Side-chain preferences of a nanobody against a DUF2470 protein

The target is a DUF2470 domain-containing protein from Stackebrandtia, and the sequence used here may represent only one domain of it. Its site is mostly helical, with histidines, charged side chains and a hydrophobic patch lying close together. All structures and binding effects described here are inferred by computation, and none has been observed experimentally.

Target sequence: MSNPFTPEVIAAITRHMNHDHGEDTLLICRGVGGHPDATAATMDTFDGDGADFTATVGGSPTTLRIPWSRPLTQRAEVRPEIVRIFHESRAKLGLAD

Starting nanobody sequence: QVQLQESGGGLVQAGGSLRLSCAASAAIIRNYDMGWYRQAPGKERAAAAAARLGGSTKAADSVKGRFTISRDNAKNTVYLQMNSLKPEDTAVYYCAATELFEPEPEYWGQGTQVTVSS

In silico complex, binder last:
Amino acid sequence: MSNPFTPEVIAAITRHMNHDHGEDTLLICRGVGGHPDATAATMDTFDGDGADFTATVGGSPTTLRIPWSRPLTQRAEVRPEIVRIFHESRAKLGLAD
Amino acid sequence: QVQLQESGGGLVQAGGSLRLSCAASAAIIRNYDMGWYRQAPGKERAAAAAARLGGSTKAADSVKGRFTISRDNAKNTVYLQMNSLKPEDTAVYYCAATELFEPEPEYWGQGTQVTVSS
């Protein structure tokens, strides 16, 4: 199955998450990603079905995948899904909203 | 259409404190990075503080340790607590909302004047 997102879109979004929202990317991996002890995280890539991350757990890399709530085909759909995952991760970790 | 509305500005003596408020819709508060910008006389508008969507906050070096941004989702309000105010903090303060993945704010408030006297 081909990825509906171009390499340029994938690079822009992952770079933004990793360089501008690195603490938030870590929060996602700790929460929905299921690694509350992670100390670092990157968003590596995504496709129409979900996003792939690498979290540092106990000093070692652990890969994980978080599915979107539904299949995506457009760049504009990614933002709401990331926002949803942020809120779910905060809730899972017991953080105030 | 006013999407963001600031309040709480005024005249204050150096060393004093003020708390600015920014009312926004629930959709904006829950889904946008929120920030405070300021424009001093004769200067360009510059970022002062930001509250990231995921909950982290950041302040410009010139106000770090003195200004704290926070969100209150129950009240659909973003606050800027300004302590140890200096005359150099005199500016119009703007609330702004930026979509994730966008380099610049989409929505701006009308601004509220803060004047810090010696």

Residues are numbered sequentially along each chain, without an antibody numbering scheme. In the starting model, the nanobody's CDR3 surrounds target R79: E99 and E102 form salt bridges with it, while L100 and F101 pack against it and its neighbours. CDR2 lies against target H21, E23, V83 and F86, and CDR1 reaches target H21, H87 and D97. This nanobody is the initial working design, meaning the best so far, on which each new design is built and against which it is judged.

The first design carries E102W in CDR3, and computed binding goes down. The glutamate pairs with target R79, whereas the tryptophan variant yields no reliable model of the complex. A bulky, neutral ring may be hard to accommodate here, and the edit is dropped.

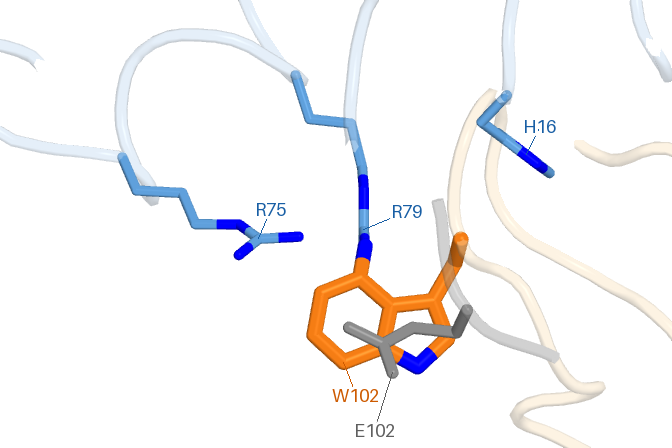
The E102W edit beside target H16, R75 and R79, with the old side chain gray, the new one orange and target residues blue. The close-ups each come from a single predicted structure, whose polar contacts are dashed; the description keeps to bonds found in a majority of the models.

With F101L, also in CDR3, predicted binding is essentially unchanged. Like phenylalanine, leucine packs against target I13, H16, M17 and R79 and keeps a backbone hydrogen bond to H16. An aromatic ring therefore seems dispensable in this pose, but with no clear gain the working design retains F101.

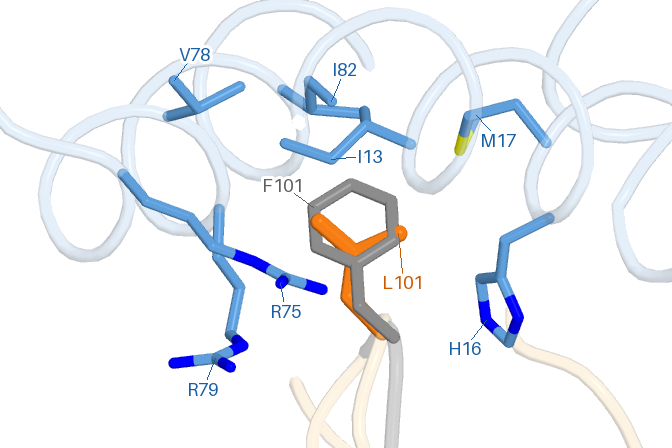
The F101L edit with target I13, H16, M17 and R79.

L53M/S56I/F101M alters CDR2 and CDR3 together and ranks lower. It replaces the leucine resting on target V83 and F86, removes the hydroxyl that bonds to target E23, and puts a flexible chain in place of the phenylalanine. No dependable pose emerges, and the loss cannot be assigned to any one edit.

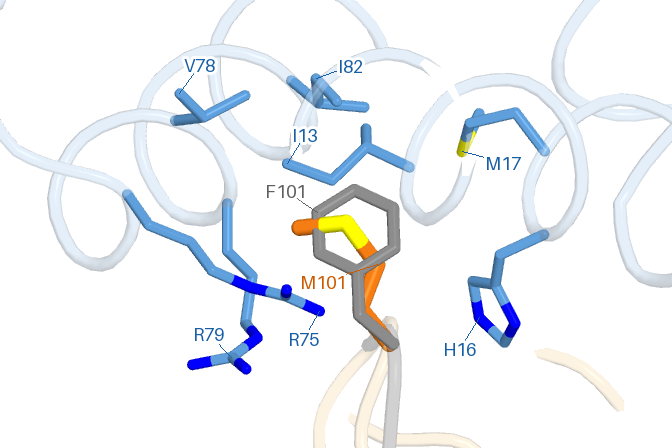
The F101M edit with target I13, H16, M17 and R79.

Predicted binding is reduced by L100F in CDR3. The leucine fits among target H21, R79 and I82, with its backbone hydrogen-bonded to R79. The variant cannot be placed with confidence, perhaps because a broad, rigid ring does not fit that space.

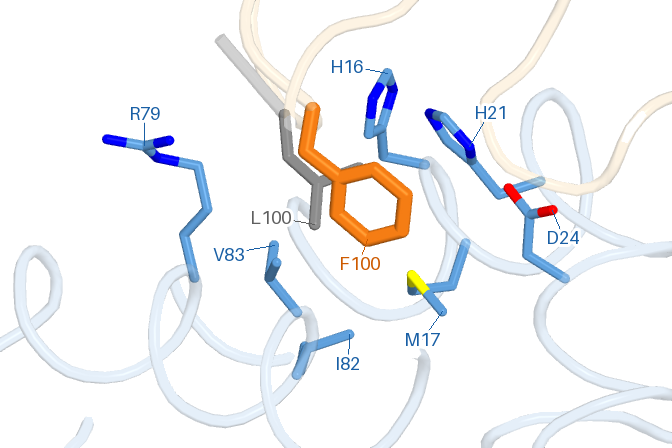
The L100F edit among target H21, R79, I82 and V83.

L100M, at the same position, also ranks lower and leaves the pose uncertain. Methionine is hydrophobic and close to leucine in size, but longer and unbranched. The space between target H21, R79 and I82 thus appears to select for shape as well as hydrophobicity, and L100 stays.

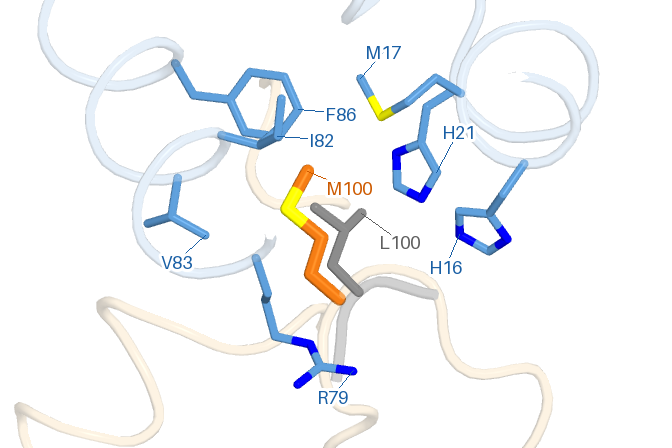
The L100M edit, laid onto the earlier design's pose, near target H21, R79 and I82.

For N31L/G55Y/F101W, which touches all three CDRs, computed binding goes down. Nanobody N31 only grazes target V83 and H87, G55 only grazes target D24 and R90, and F101 is already well packed. The added bulk could crowd the interface, but without a trustworthy pose or separate tests the cause remains open.

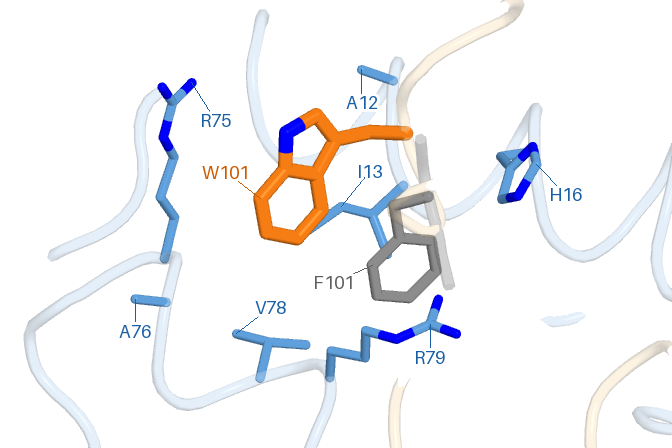
The F101W edit with target I13, H16 and R79.

The next design carries L53A in CDR2, and predicted binding is improved. Leucine packs against target V83 and F86, whereas alanine makes no lasting contact, and the nanobody shifts. Its L100 takes over V83 and F86, and its F101 gains target H21. In exchange, nanobody R30 loses its links to target H87 and D97, and D33 its hydrogen bond to target H21. Trimming CDR2 apparently lets CDR3 settle onto the hydrophobic patch, which outweighs those polar losses. L53A enters the working design.

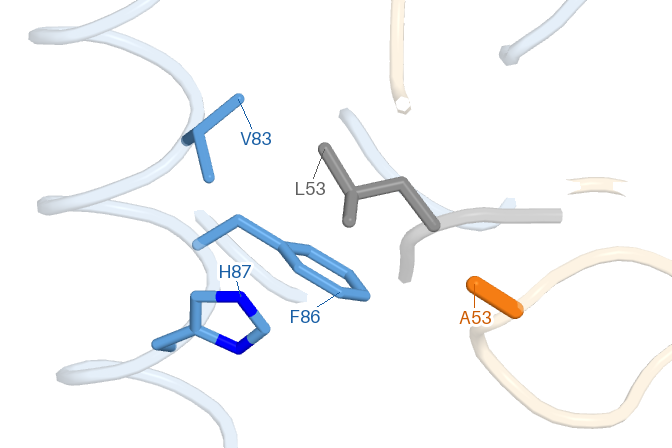
The L53A edit beside target V83, F86 and H87.

E99D in CDR3 ranks far lower. The glutamate forms a salt bridge with target R79, and the aspartate variant has no convincing pose. Since the charge is the same and the side chain is one methylene shorter, reach is probably what this pairing requires.

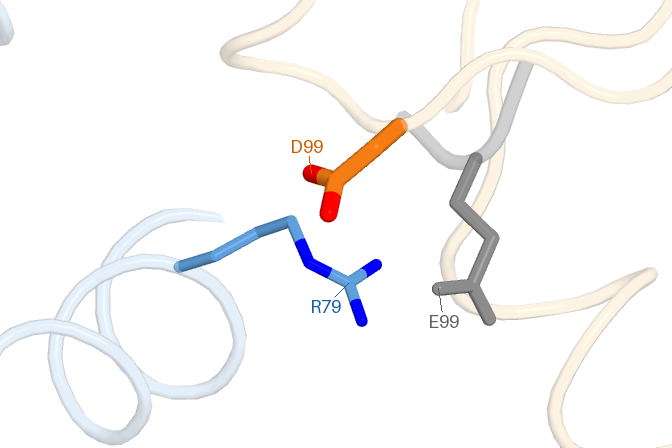
The E99D edit beside target R79.

With the charge reversal E102R, computed binding goes up. Both residues pack against target R79 and make a backbone hydrogen bond to target H16, but arginine trades the salt bridge for a positive charge close to R79. These contacts do not explain the gain, although they suggest that this salt bridge is expendable in the shifted pose. The working design now includes R102.

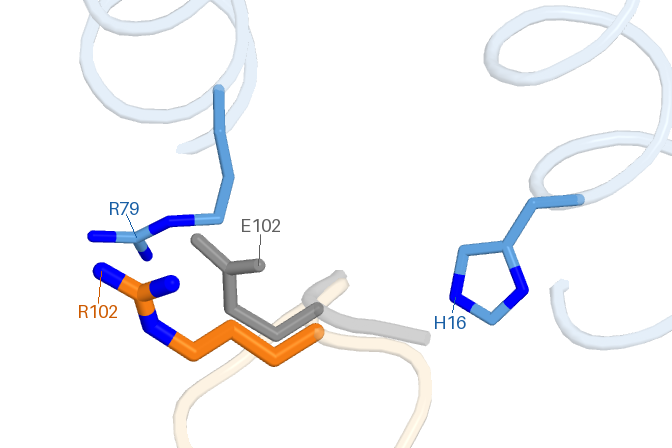
The E102R edit with target H16 and R79.

D33V/L100P/F101L sharply reduces predicted binding, and no reliable pose is found. D33 in CDR1 now scarcely meets target H21, while L100 and F101 form the hydrophobic core of the interface. Proline lacks a backbone NH and could disrupt the hydrogen bond from position 100 to target R79. F101L may also cost more than before, because the ring now lies against target M17, H21, D24, R79, I82, V83 and F86. The three effects cannot be separated.

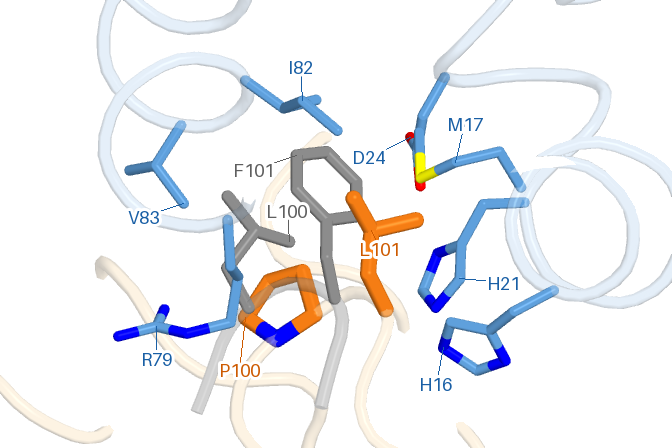
The L100P and F101L edits, laid onto the earlier design's pose, among target M17, H21, R79, I82 and V83.

S56R in CDR2 ranks much lower. Arginine packs against target E23, as serine does, but forms no salt bridge despite the opposite charges. Nanobody R52 loses its packing on target H21, while N31 and A53 gain contacts with target H87 and F86, respectively. The long side chain may unsettle CDR2, though such modest changes hardly account for the size of the drop.

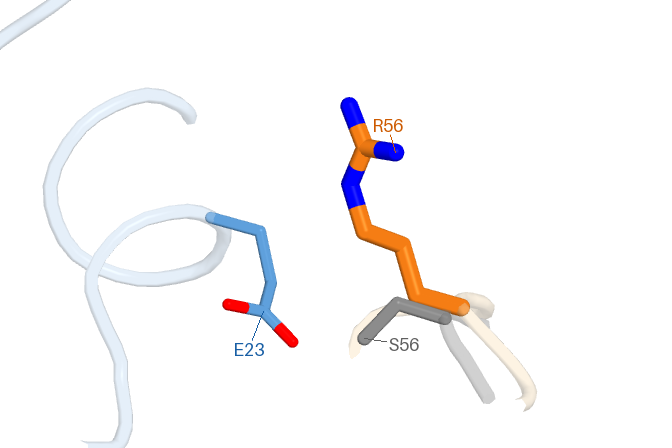
The S56R edit beside target E23.

Under R52Y/A53L/R102E, computed binding goes down steeply and the pose is unresolved. Tyrosine replaces a CDR2 arginine that bonds to the backbone of target D20 and packs on H21. The other edits undo both earlier gains, so the result says little about tyrosine itself.

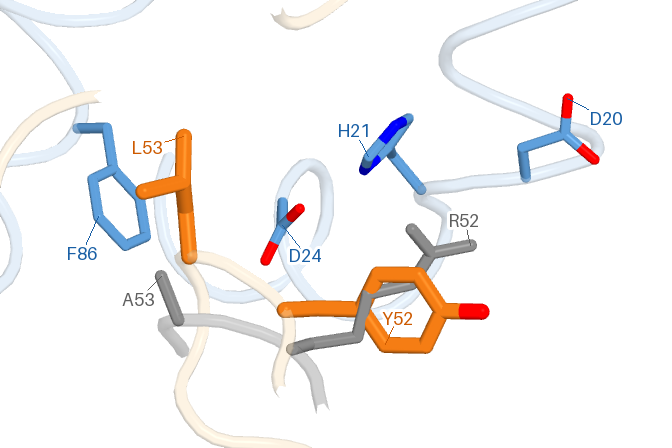
The R52Y and A53L edits with target D20, H21, D24 and F86.

R52K/G54N/E106A ranks higher and becomes the working design. In CDR2, lysine only brushes target D20 and H21, but N54 hydrogen-bonds to target D24 and packs against D24 and F86, which glycine hardly reached. Nanobody A53 gains contacts with target F86 and R90, and K58 forms a salt bridge with target E23. Position 106 in CDR3 has no stable contact before or after. A small amide suits this border between acidic and aromatic surface, making N54 a plausible contributor, although it is not tested alone.

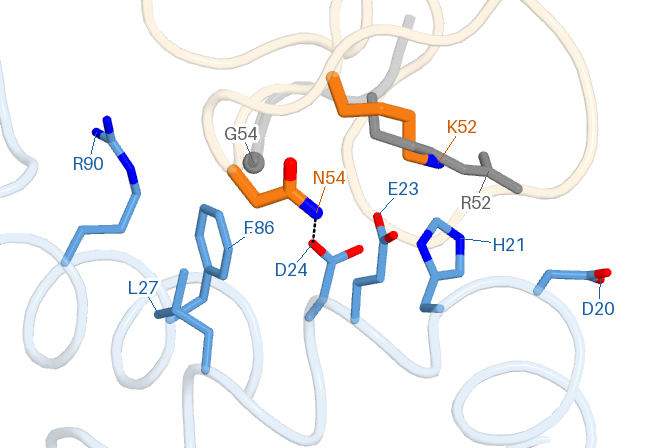
The G54N and R52K edits with target D20, H21, D24 and F86.

I29F/Y32L/K52R improves predicted binding again, and all three edits are carried forward. The restored arginine hydrogen-bonds to target H21 and the backbone of D20, and nanobody R30 engages target H87, while the recent A53 and K58 contacts disappear. Positions 29 and 32 in CDR1 make no persistent contact with the target, so any effect of theirs is presumably indirect, perhaps through the shape of the loop.

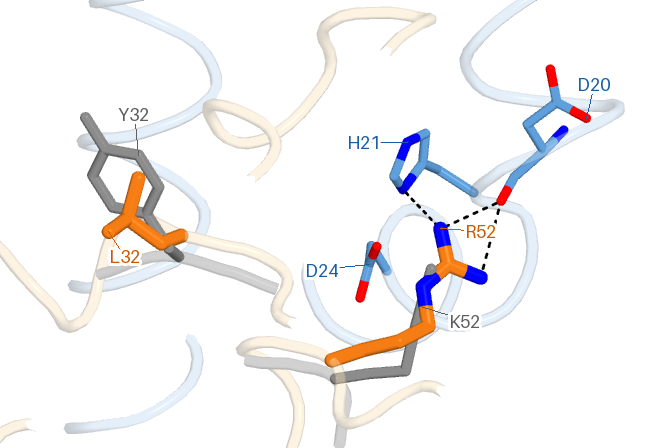
The K52R and Y32L edits with target D20, H21 and D24.

R52N leaves computed binding about level. Asparagine gives up the hydrogen bonds to target D20 and H21, but nanobody A53 regains target F86 and K58 again pairs with target E23. The two arrangements seem to compensate for each other, which cautions against crediting arginine alone for the preceding gain. R52 is retained.

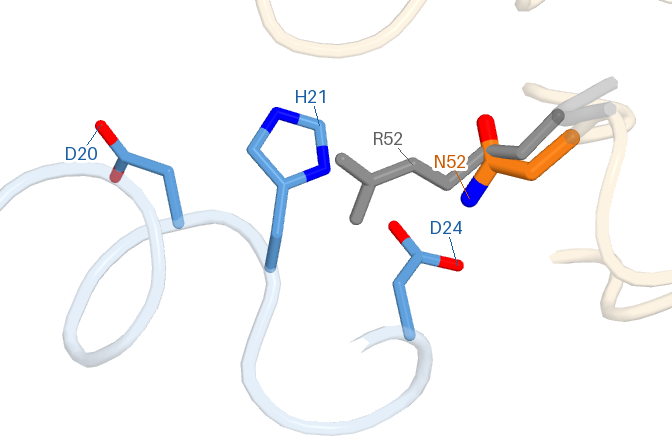
The R52N edit with target D20, H21 and D24.

With L100T, predicted binding is greatly reduced. Threonine keeps the backbone hydrogen bond to target R79 but loses the packing against V83 and F86, and nanobody S56 loses its bond to target E23. A short, polar side chain apparently cannot cover the patch. Together with the phenylalanine and methionine results, this points to a need for leucine's particular size and shape.

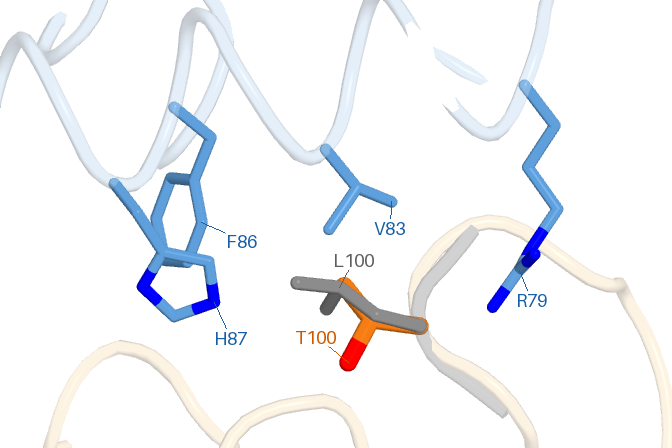
The L100T edit with target R79, V83 and F86.

N31D/N54R/P103N ranks far lower and gives no credible pose. It places a charge on the CDR1 residue that bonds to target H87, and a long cation where N54 fits against target D24, F86 and R90. It also removes a CDR3 proline that only skims target H16 but may stiffen the loop. Any of these could contribute, and none is kept.

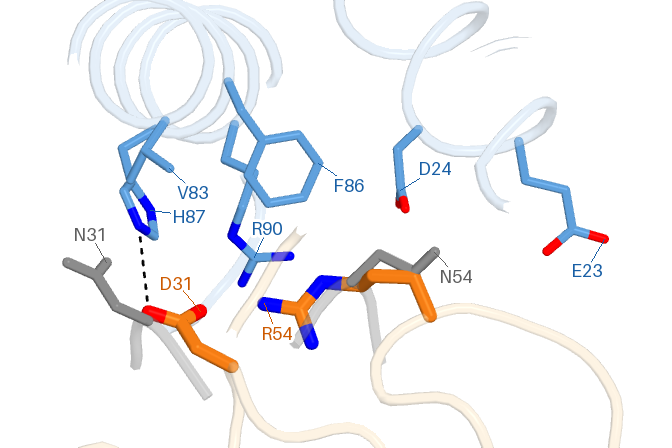
The N54R and N31D edits with target D24, F86, H87 and R90.

The best design overall is therefore the one reached with I29F/Y32L/K52R. Relative to the start it carries I29F/Y32L/L53A/G54N/E102R/E106A, ranks far higher and has a confidently predicted interface.

Final nanobody sequence: QVQLQESGGGLVQAGGSLRLSCAASAAIFRNLDMGWYRQAPGKERAAAAAARANGSTKAADSVKGRFTISRDNAKNTVYLQMNSLKPEDTAVYYCAATELFRPEPAYWGQGTQVTVSS

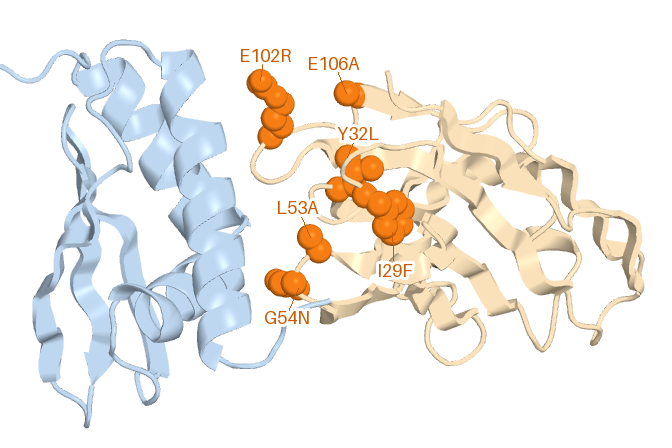
The final complex, with the target pale blue, the nanobody pale orange and side chains that differ from the start shown as orange spheres.

The predictions favor a binder whose CDR3 carries the interface. Leucine at 100 covers target V83 and F86, phenylalanine at 101 lies among target M17, H21 and I82, and glutamate at 99 reaches target R79, while the backbone of this loop bonds to target H16 and R79. Arginine is preferred to glutamate at 102, for reasons the contacts leave unclear. In CDR2, alanine at 53 appears to leave room for this arrangement.

Around that core, the models favor polar partners: nanobody N54 for target D24, S56 for target E23, R30 and N31 for target H87, and framework N73 for target D97. Position 52 accepts either arginine or asparagine. The changes to avoid are shortening the acid at 99, replacing leucine at 100 with a larger, unbranched or polar residue, restoring bulk at 53, and placing arginine at 56 merely because an acidic target residue lies nearby.